# Fitting a nanobody to an apolar, loop-edged site on a RES domain protein

How does a small binding domain hold a surface that is mostly greasy and offers few charges? The target here is a RES domain-containing protein from Massilia. The site combines helix residues, among them Phe23, Phe49, Val50 and Phe150, with loops that include Gly24, Gly25, Leu52, Gly53, Phe54 and Ala55. Apolar side chains reward shape and greasy contact, while glycine-rich loops leave backbone exposed for hydrogen bonds. A binder must satisfy both without burying polar groups that find no partner.

Target sequence: MRLWRIEQRKYALDKRCIGTTQFGGRWNPVGSPALYSSTSISLCALEKFVHLGFAPLPPLVLIAVDIPDSASIYVPNREDLPAGWDTLPTSRSAQAFGGAWIAAVTELAMKVPSVVVPEENNVVLNARHATYNRVRLSVAREFSFDKRLFEHA

The binder is a nanobody, a single antibody domain that usually makes contact through three loops, CDR1 to CDR3. Residues are numbered sequentially along each chain as shown, not by an antibody scheme.

Starting nanobody: QVQLVESGGGLVQAGGSLRLSCAASRRIYSNVTMAWFRQAPGKEREFVAKIDWGSGSTTYGDSVKGRFTISRDKGKNTVYLQMDSLKPEDTAVYYCAAGPALLARNTATTYEYWGQGTQVTVSS

Predicted complex (target, then binder):
């Protein structure tokens, strides 16, 4: 199963999850290691784009994230998601929900709705899961946004 | 790391006017919405106004519509709030906020970057 990330080249192949462990993410509190990915390149690009509102643009690469076809995947129902999971910049309820899942070490992956396109999914990988060592990262190519996306009126 | 810095707050008599400024430390791209929120003691942050950085489209909270005007100067990376016909009820700390244009709404939870705030006090 192939998933996607867009990140700065210097962090592209890093599986240690140092940043998300140190600062948290939408679905992980500080101290819980998680790797974030998207189900499509276009969703991945849009997820990155919405957070690039200020100059200068960092140099980016497209990263393929390959997980085993046998990987366990948790897919919570929309009704099971905590209220306020889509709060910006962070969501304490989403962090608590994801933190409990990471601590339980039940599945490699959790498939969650995107804040940007709620009909589509991001995939959070639990770096504590036994099969995480089988996750493979590779740089697919350099990535740049079409400049018309940052056009001034 | 972008910083938002508010200025222009102060003490003013009811019926008076004040202009707030919020300068961004970096150039703002067209996919950003800038907003003003305010918070009185013991209350939740209240939406005041927003402006889409790219199009210049504006939206106002019901309590300030017709009295306040949001505007931008793209060259200075600065958003303004002109506050006219001020009332004691407008007394609050005013916060500048920025968020993704696609996600930003009239609620504080849709904004990613915040200034430290500037105090506005309207005497009766």

Structures and outcomes alike are computed: each substitution's effect is inferred from how well a structure prediction model rates the interface, and nothing was measured.

In the starting model, CDR1 lies along the target's 53–55 loop. Binder Tyr29 rests against Gly53, Phe54, Ala55, Leu57 and Phe150, and its backbone hydrogen-bonds to that of Gly53. CDR3 adds scattered contacts, including a hydrogen bond from the Glu112 side chain to target His51. Each variant below is compared with the parent, the best design so far.

## Ala101Leu

This variant carries one substitution in CDR3, Ala101Leu. It is predicted to be deleterious, so the starting design remains the parent. Ala101 has no steady contact with the target, and the model does not place Leu101 with confidence. Leucine is larger and greasier than alanine, but the contacts do not show why that should cost anything here.

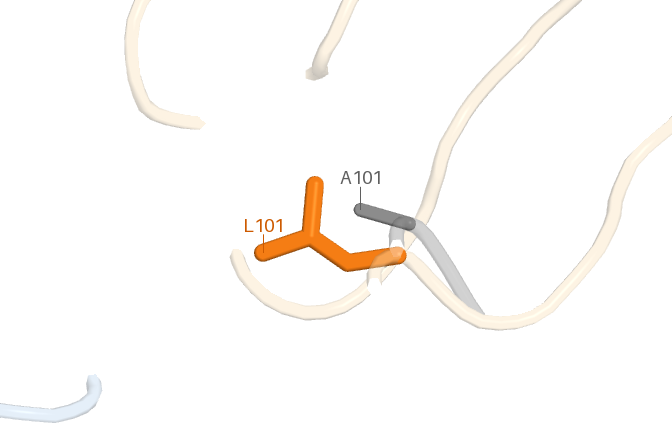
Ala101Leu, with the old side chain in gray and the new one in orange; target residues are blue in these close-ups, but none is near enough to be drawn here. Only one of the repeated predictions is pictured each time, with dashes for its possible hydrogen bonds; a bond that most other predictions lack is treated as absent in the text.

## Tyr29Arg + Leu102Tyr + Glu112Leu

Three substitutions come together: Tyr29Arg in CDR1, with Leu102Tyr and Glu112Leu in CDR3. The combination brings a large predicted loss, and the parent is kept.

In the parent, Tyr29 covers much of the 53–55 loop, Leu102 only grazes Val50, and Glu112 hydrogen-bonds to His51. None of the replacements has a reliable modelled position. A charged arginine probably suits the greasy surroundings of Phe54 and Phe150 less well than an aromatic ring, but the three changes cannot be separated.

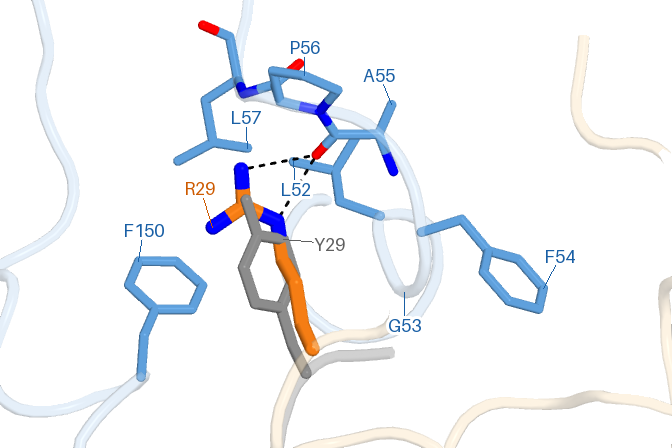
Tyr29Arg, near target residues Leu52, Gly53, Phe54, Ala55, Pro56, Leu57 and Phe150.

## Arg26Met

Here Arg26, at the start of CDR1, becomes methionine. The substitution is predicted to weaken binding severely, and the parent stays in place. Arg26 makes only light contact with target Phe54, Ala55 and Pro56, and Met26 has no dependable placement. Such slight contacts do not account for so large an effect.

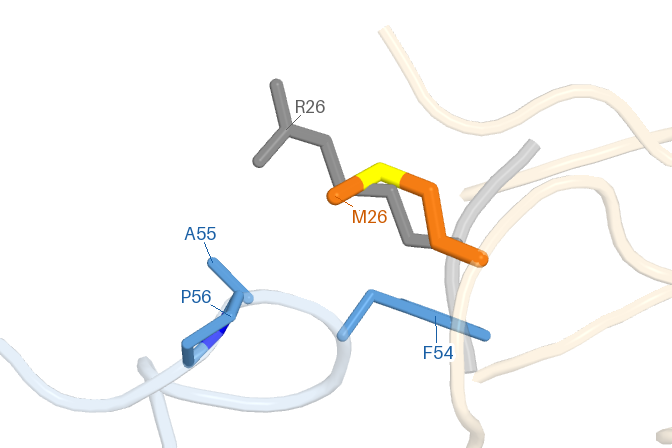
Arg26Met, near target residues Phe54, Ala55 and Pro56.

## Tyr29Leu + Ser30Trp + Leu102Gln

This variant changes two neighbours in CDR1, Tyr29Leu and Ser30Trp, and one CDR3 residue, Leu102Gln. Together they are predicted to stabilize the complex by a large margin, and the variant becomes the new parent.

The whole binding pose shifts. Leu29 keeps its backbone hydrogen bond to Gly53 and still lies against Gly53, Phe54, Ala55 and Phe150, now touching Leu52 too. Residue 30 changes role: Ser30 had bonded to the backbone of Glu151, whereas the Trp30 side chain hydrogen-bonds to the backbone of Phe49, Val50 and Leu52 and nestles among Phe49, Val50, Leu52, Phe150 and Ala153. Gln102 meets Pro89. Asn31, itself unchanged, moves its contacts from Phe49 to His51 and Leu52, and Pro100 leaves Val50.

A large aromatic side chain that can also hydrogen-bond plausibly suits this mix of greasy surface and open backbone. Even so, the gain belongs to the three substitutions jointly.

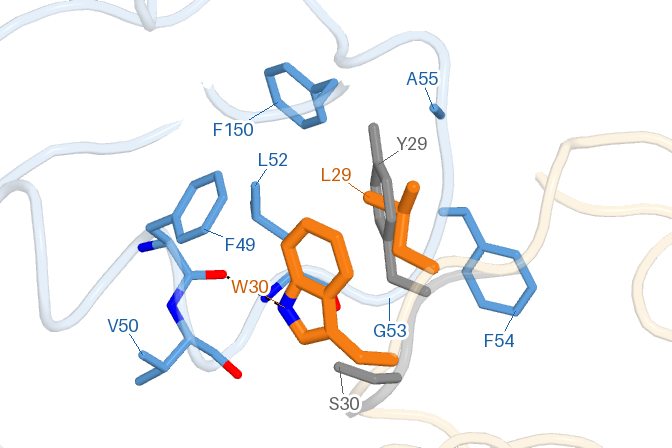
Tyr29Leu and Ser30Trp, with the old binder laid onto the new pose, near target residues Phe49, Val50, Leu52, Gly53, Phe54, Ala55 and Phe150.

## Leu29Trp + Ala98Pro + Leu103Phe

The next variant combines Leu29Trp in CDR1 with Ala98Pro and Leu103Phe in CDR3. Predicted affinity falls sharply, and the parent is unchanged. Before the change, Leu29 sits along the 52–55 loop and against Phe150, Ala98 just reaches Phe54, and Leu103 rests on Phe23. Afterwards, none of the three new side chains is confidently placed. Tryptophan may be too bulky for the space leucine fills, though either CDR3 change could also be responsible.

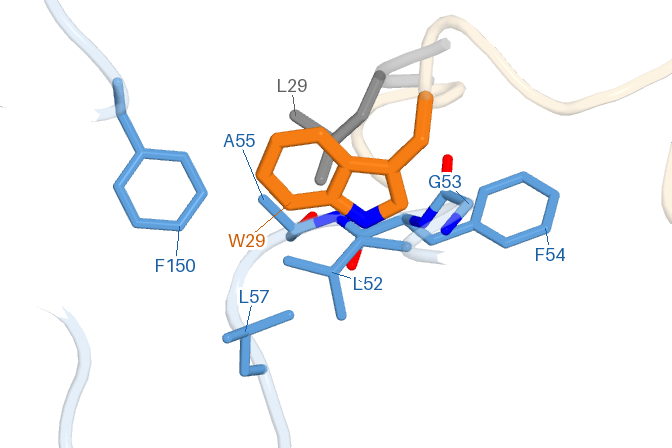
Leu29Trp, laid onto the parent's pose, near target residues Leu52, Gly53, Phe54, Ala55, Leu57 and Phe150.

## Leu29Tyr

One substitution, Leu29Tyr, tests CDR1 position 29 alone. It is predicted to destabilize the complex greatly, so Leu29 stays.

Tyrosine occupied this position in the starting design, but there the pose was different and its neighbour was Ser30. Beside Trp30, its placement is no longer reliable. The likely reason is that the shifted pose has room for leucine but not for a larger ring with a polar hydroxyl.

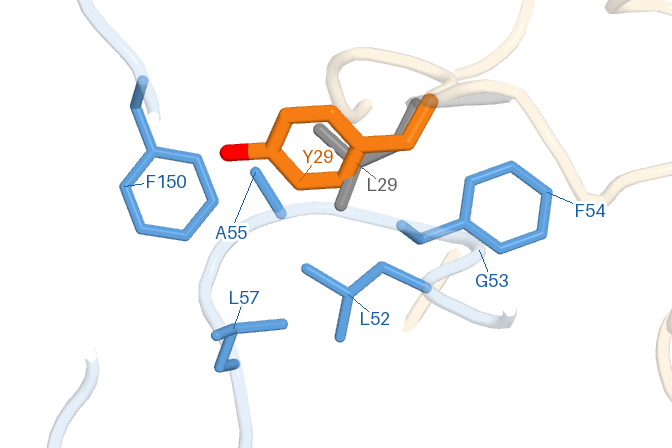
Leu29Tyr, near target residues Leu52, Gly53, Phe54, Ala55, Leu57 and Phe150.

## Arg26Lys + Asn31Gly

Two CDR1 substitutions are made at once, Arg26Lys and Asn31Gly. The pair is predicted to be beneficial, a plain gain, and both are carried forward in a new parent.

Arg26 had leaned on Phe54 and used its side chain to hydrogen-bond to the backbone of Pro56; Lys26 keeps only the contact with Phe54. Asn31 had reached the backbone of His51 with its side chain. Gly31 gives that up but keeps the backbone-to-backbone hydrogen bond with Leu52. Elsewhere, Leu103 gains Gly24 and Gly25, while Trp30 loses its hydrogen bond to Leu52.

On balance, hydrogen bonds are lost, so counting them does not explain the gain. Removing a polar side chain at position 31 may relieve crowding, but the two changes were not tested apart.

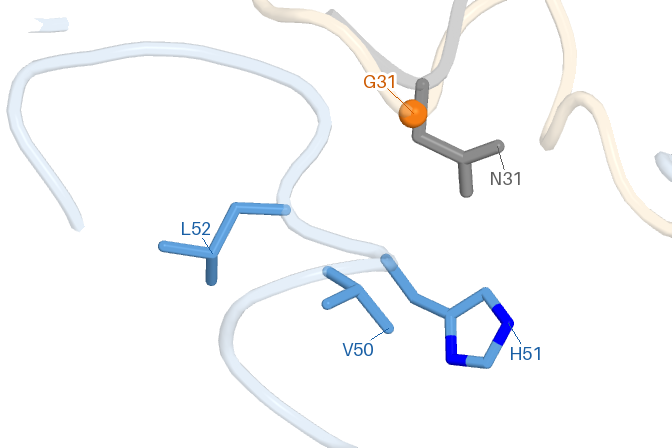
Asn31Gly, near target residues Val50, His51 and Leu52.

## Leu29His

Position 29 changes again, this time through Leu29His. A large predicted loss follows, and the parent keeps its leucine. Leu29 lies against Leu52, Gly53, Phe54 and Ala55, with its backbone bonded to Gly53; His29 cannot be placed with confidence. Histidine's polar ring is probably a poor substitute for a compact, greasy side chain in this setting.

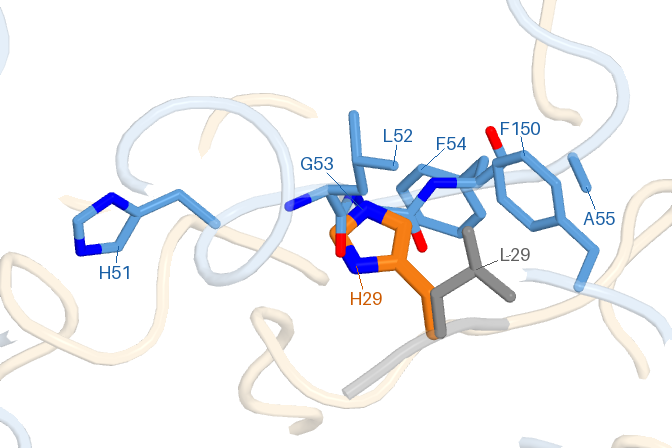
Leu29His, laid onto the parent's pose, near target residues His51, Leu52, Gly53, Phe54, Ala55 and Phe150.

## Tyr111Gly

In CDR3, Tyr111 is replaced by glycine. The substitution is predicted to strengthen binding, a plain improvement, and Tyr111Gly enters the parent.

Residue 111 itself makes only marginal contact with Phe23 before and after. Its neighbours rearrange: Pro100 now rests on Phe23, and Gln102 moves from His51 to Gly24 and Thr90, while Leu103 withdraws from Phe23 and Gly24. Losing the bulky ring may free CDR3 to settle differently.

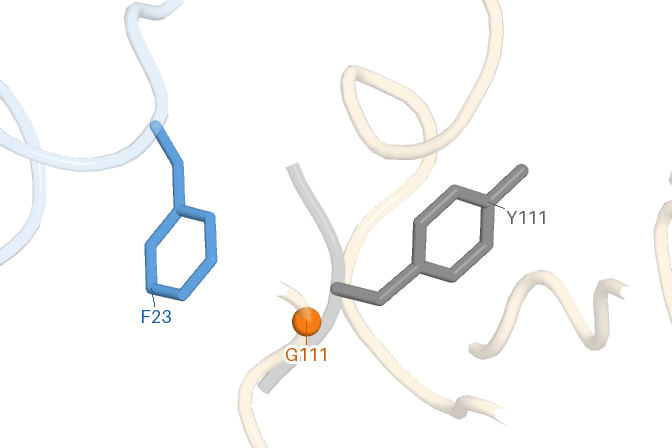
Tyr111Gly, near target residue Phe23.

## Asp52Ser

This substitution, Asp52Ser, falls in the binder's CDR2. It is predicted to be strongly deleterious, and Asp52 is retained. Ser52 actually touches target Pro89 more firmly than Asp52 did. The cost appears at Trp30, which loses its hydrogen bond to the backbone of Phe49 and its contacts with Leu52 and Phe150. The loss may therefore come through Trp30, although the contacts do not show how residue 52 affects it.

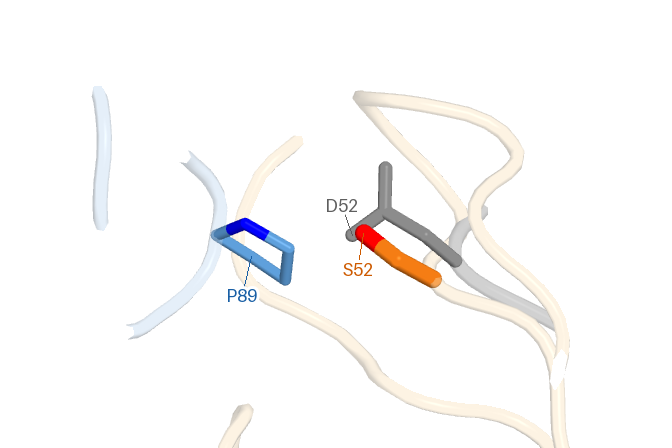
Asp52Ser, near target residue Pro89.

## Ala98Ile

At the start of CDR3, Ala98 becomes isoleucine. Predicted affinity drops heavily, leaving the parent as it was. Ile98 gains a firm contact with Phe54, which Ala98 scarcely reaches, while Gln102 loses Gly24. One extra greasy contact evidently does not guarantee a better prediction, and these small changes do not explain the size of the loss.

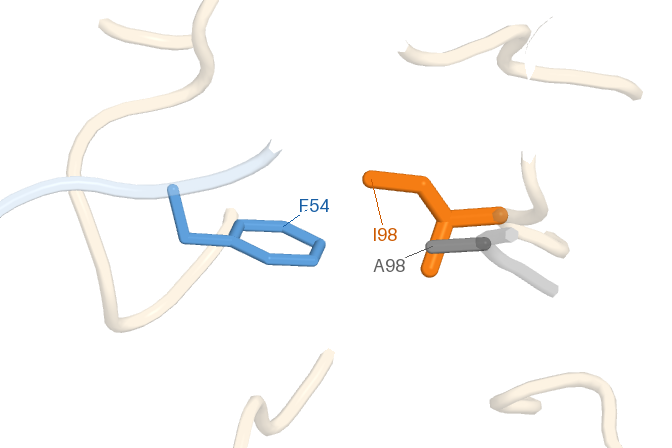
Ala98Ile, near target residue Phe54.

## Gly31Leu

Gly31Leu puts a branched, greasy side chain in the middle of CDR1. The variant is predicted to weaken binding greatly, and Gly31 remains in the parent. Gly31 contributes through its backbone alone, bonded to that of Leu52; Leu31 has no trustworthy position. Its added bulk is the likely problem, since this stretch of CDR1 runs close to the target.

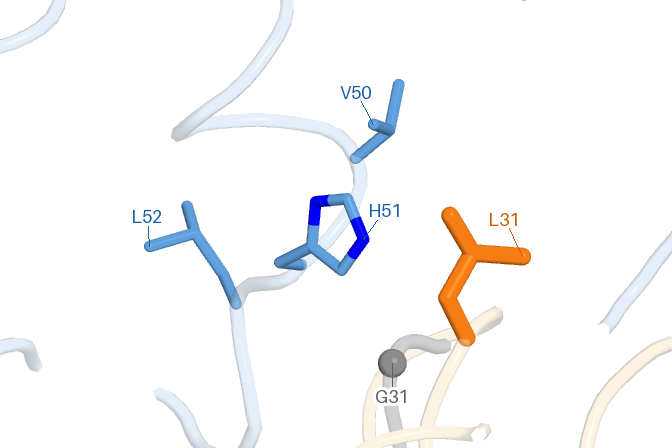
Gly31Leu, near target residues Val50, His51 and Leu52.

## Lys26Arg + Ile28Met + Tyr113Asp

Lys26Arg and Ile28Met in CDR1 are joined by Tyr113Asp in CDR3. The trio is predicted to destabilize the complex severely, and the parent stands. All three original residues touch the same target side chain, Phe54, and none of their replacements is placed reliably. Swapping an aromatic tyrosine for a charged aspartate beside Phe54 looks unfavourable, but the blame cannot be assigned to one change.

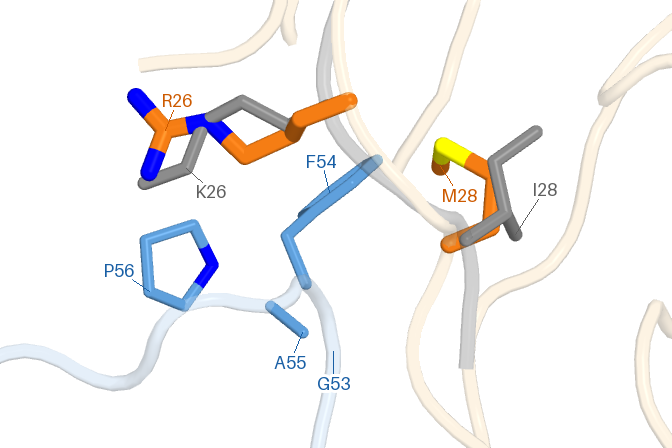
Lys26Arg and Ile28Met, laid onto the parent's pose, near target residues Gly53, Phe54, Ala55 and Pro56.

## Lys26Arg + Trp30Ser

Two CDR1 residues change, Lys26Arg and Trp30Ser. The predicted loss is large, and the parent is not replaced. Trp30 bonds to the backbone of Phe49 and lies among Phe49, Val50, Leu52 and Phe150, whereas Lys26 touches only Phe54. Neither new residue has a confident position. Small, polar serine cannot cover the same greasy surface, which may be the main cost, though Lys26Arg could contribute.

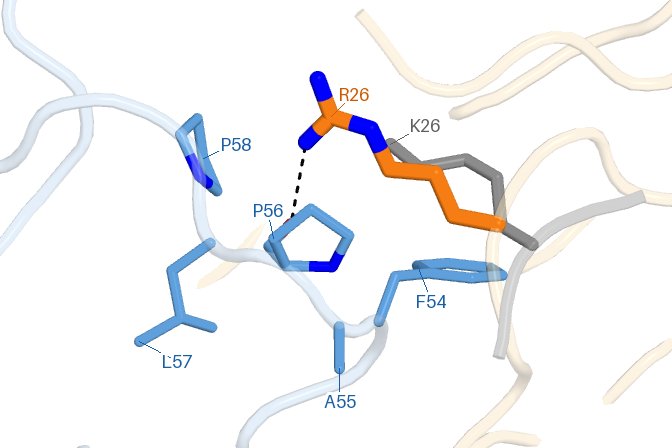
Lys26Arg, near target residues Phe54, Ala55, Pro56, Leu57 and Pro58.

## Leu29Ala + Ala98Pro + Thr109Lys

This variant joins Leu29Ala in CDR1 to Ala98Pro and Thr109Lys in CDR3. It is predicted to be highly deleterious, and the parent is retained. Leu29 covers Leu52, Gly53, Phe54 and Ala55; Ala98 has slight contact with Phe54, and Thr109 has no steady contact. The new residues are not confidently modelled. Alanine is probably too small to fill leucine's place, but the other two changes leave that unproven.

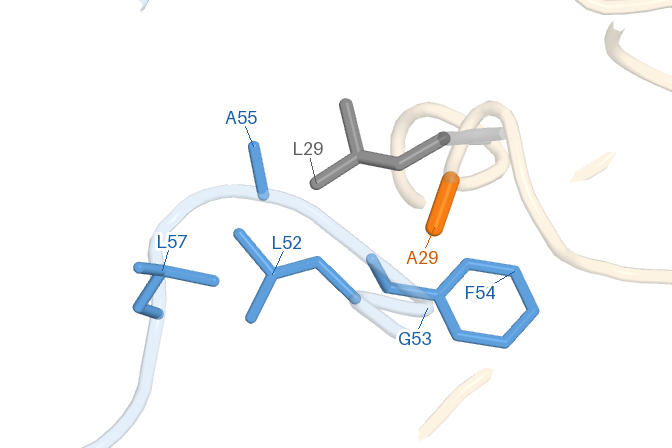
Leu29Ala, laid onto the parent's pose, near target residues Leu52, Gly53, Phe54, Ala55 and Leu57.

## The final design

The best design overall is the parent that emerged with Tyr111Gly. It differs from the start by Arg26Lys, Tyr29Leu, Ser30Trp, Asn31Gly, Leu102Gln and Tyr111Gly, and its predicted improvement over the start is large.

Final nanobody: QVQLVESGGGLVQAGGSLRLSCAASKRILWGVTMAWFRQAPGKEREFVAKIDWGSGSTTYGDSVKGRFTISRDKGKNTVYLQMDSLKPEDTAVYYCAAGPAQLARNTATTGEYWGQGTQVTVSS

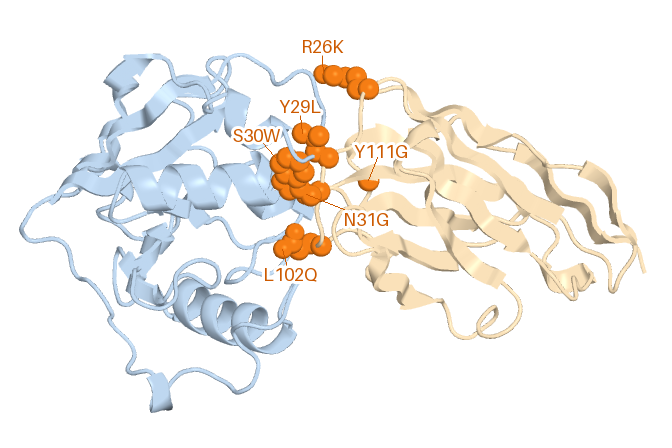
The whole final complex, with the target in pale blue, the binder in pale orange and the side chains that differ from the start as orange spheres.

## What this target wants from a binder

The predictions favor a binder that leads with CDR1. Position 29 calls for a mid-sized, greasy side chain: in the shifted pose, tyrosine and histidine each fail alone, and tryptophan and alanine fail within combinations. Position 30 appears to want tryptophan, which covers Phe49, Val50, Leu52 and Phe150 while bonding to exposed backbone, though it was never tested alone. Position 31 favors glycine over leucine, leaving the backbone free to bond to Leu52.

Around Phe54, the model keeps Val2, Lys26, Ile28 and Tyr113, a largely greasy cluster. Lysine at 26 arrived with a gain, but its own share is unknown; methionine in place of the original arginine was predicted to be costly.

In CDR3, the predictions favor glycine at 111, with Pro100 resting on Phe23 and Gln102 reaching Gly24, Gly25 and Thr90. They advise against enlarging Ala98 to isoleucine, and Ala101Leu also fared badly in the starting design. In CDR2, Asp52 is best left alone despite its slight contact.

The broader lesson is to match size and polarity to each place, and not to assume that another contact, or another hydrogen bond, means a better design.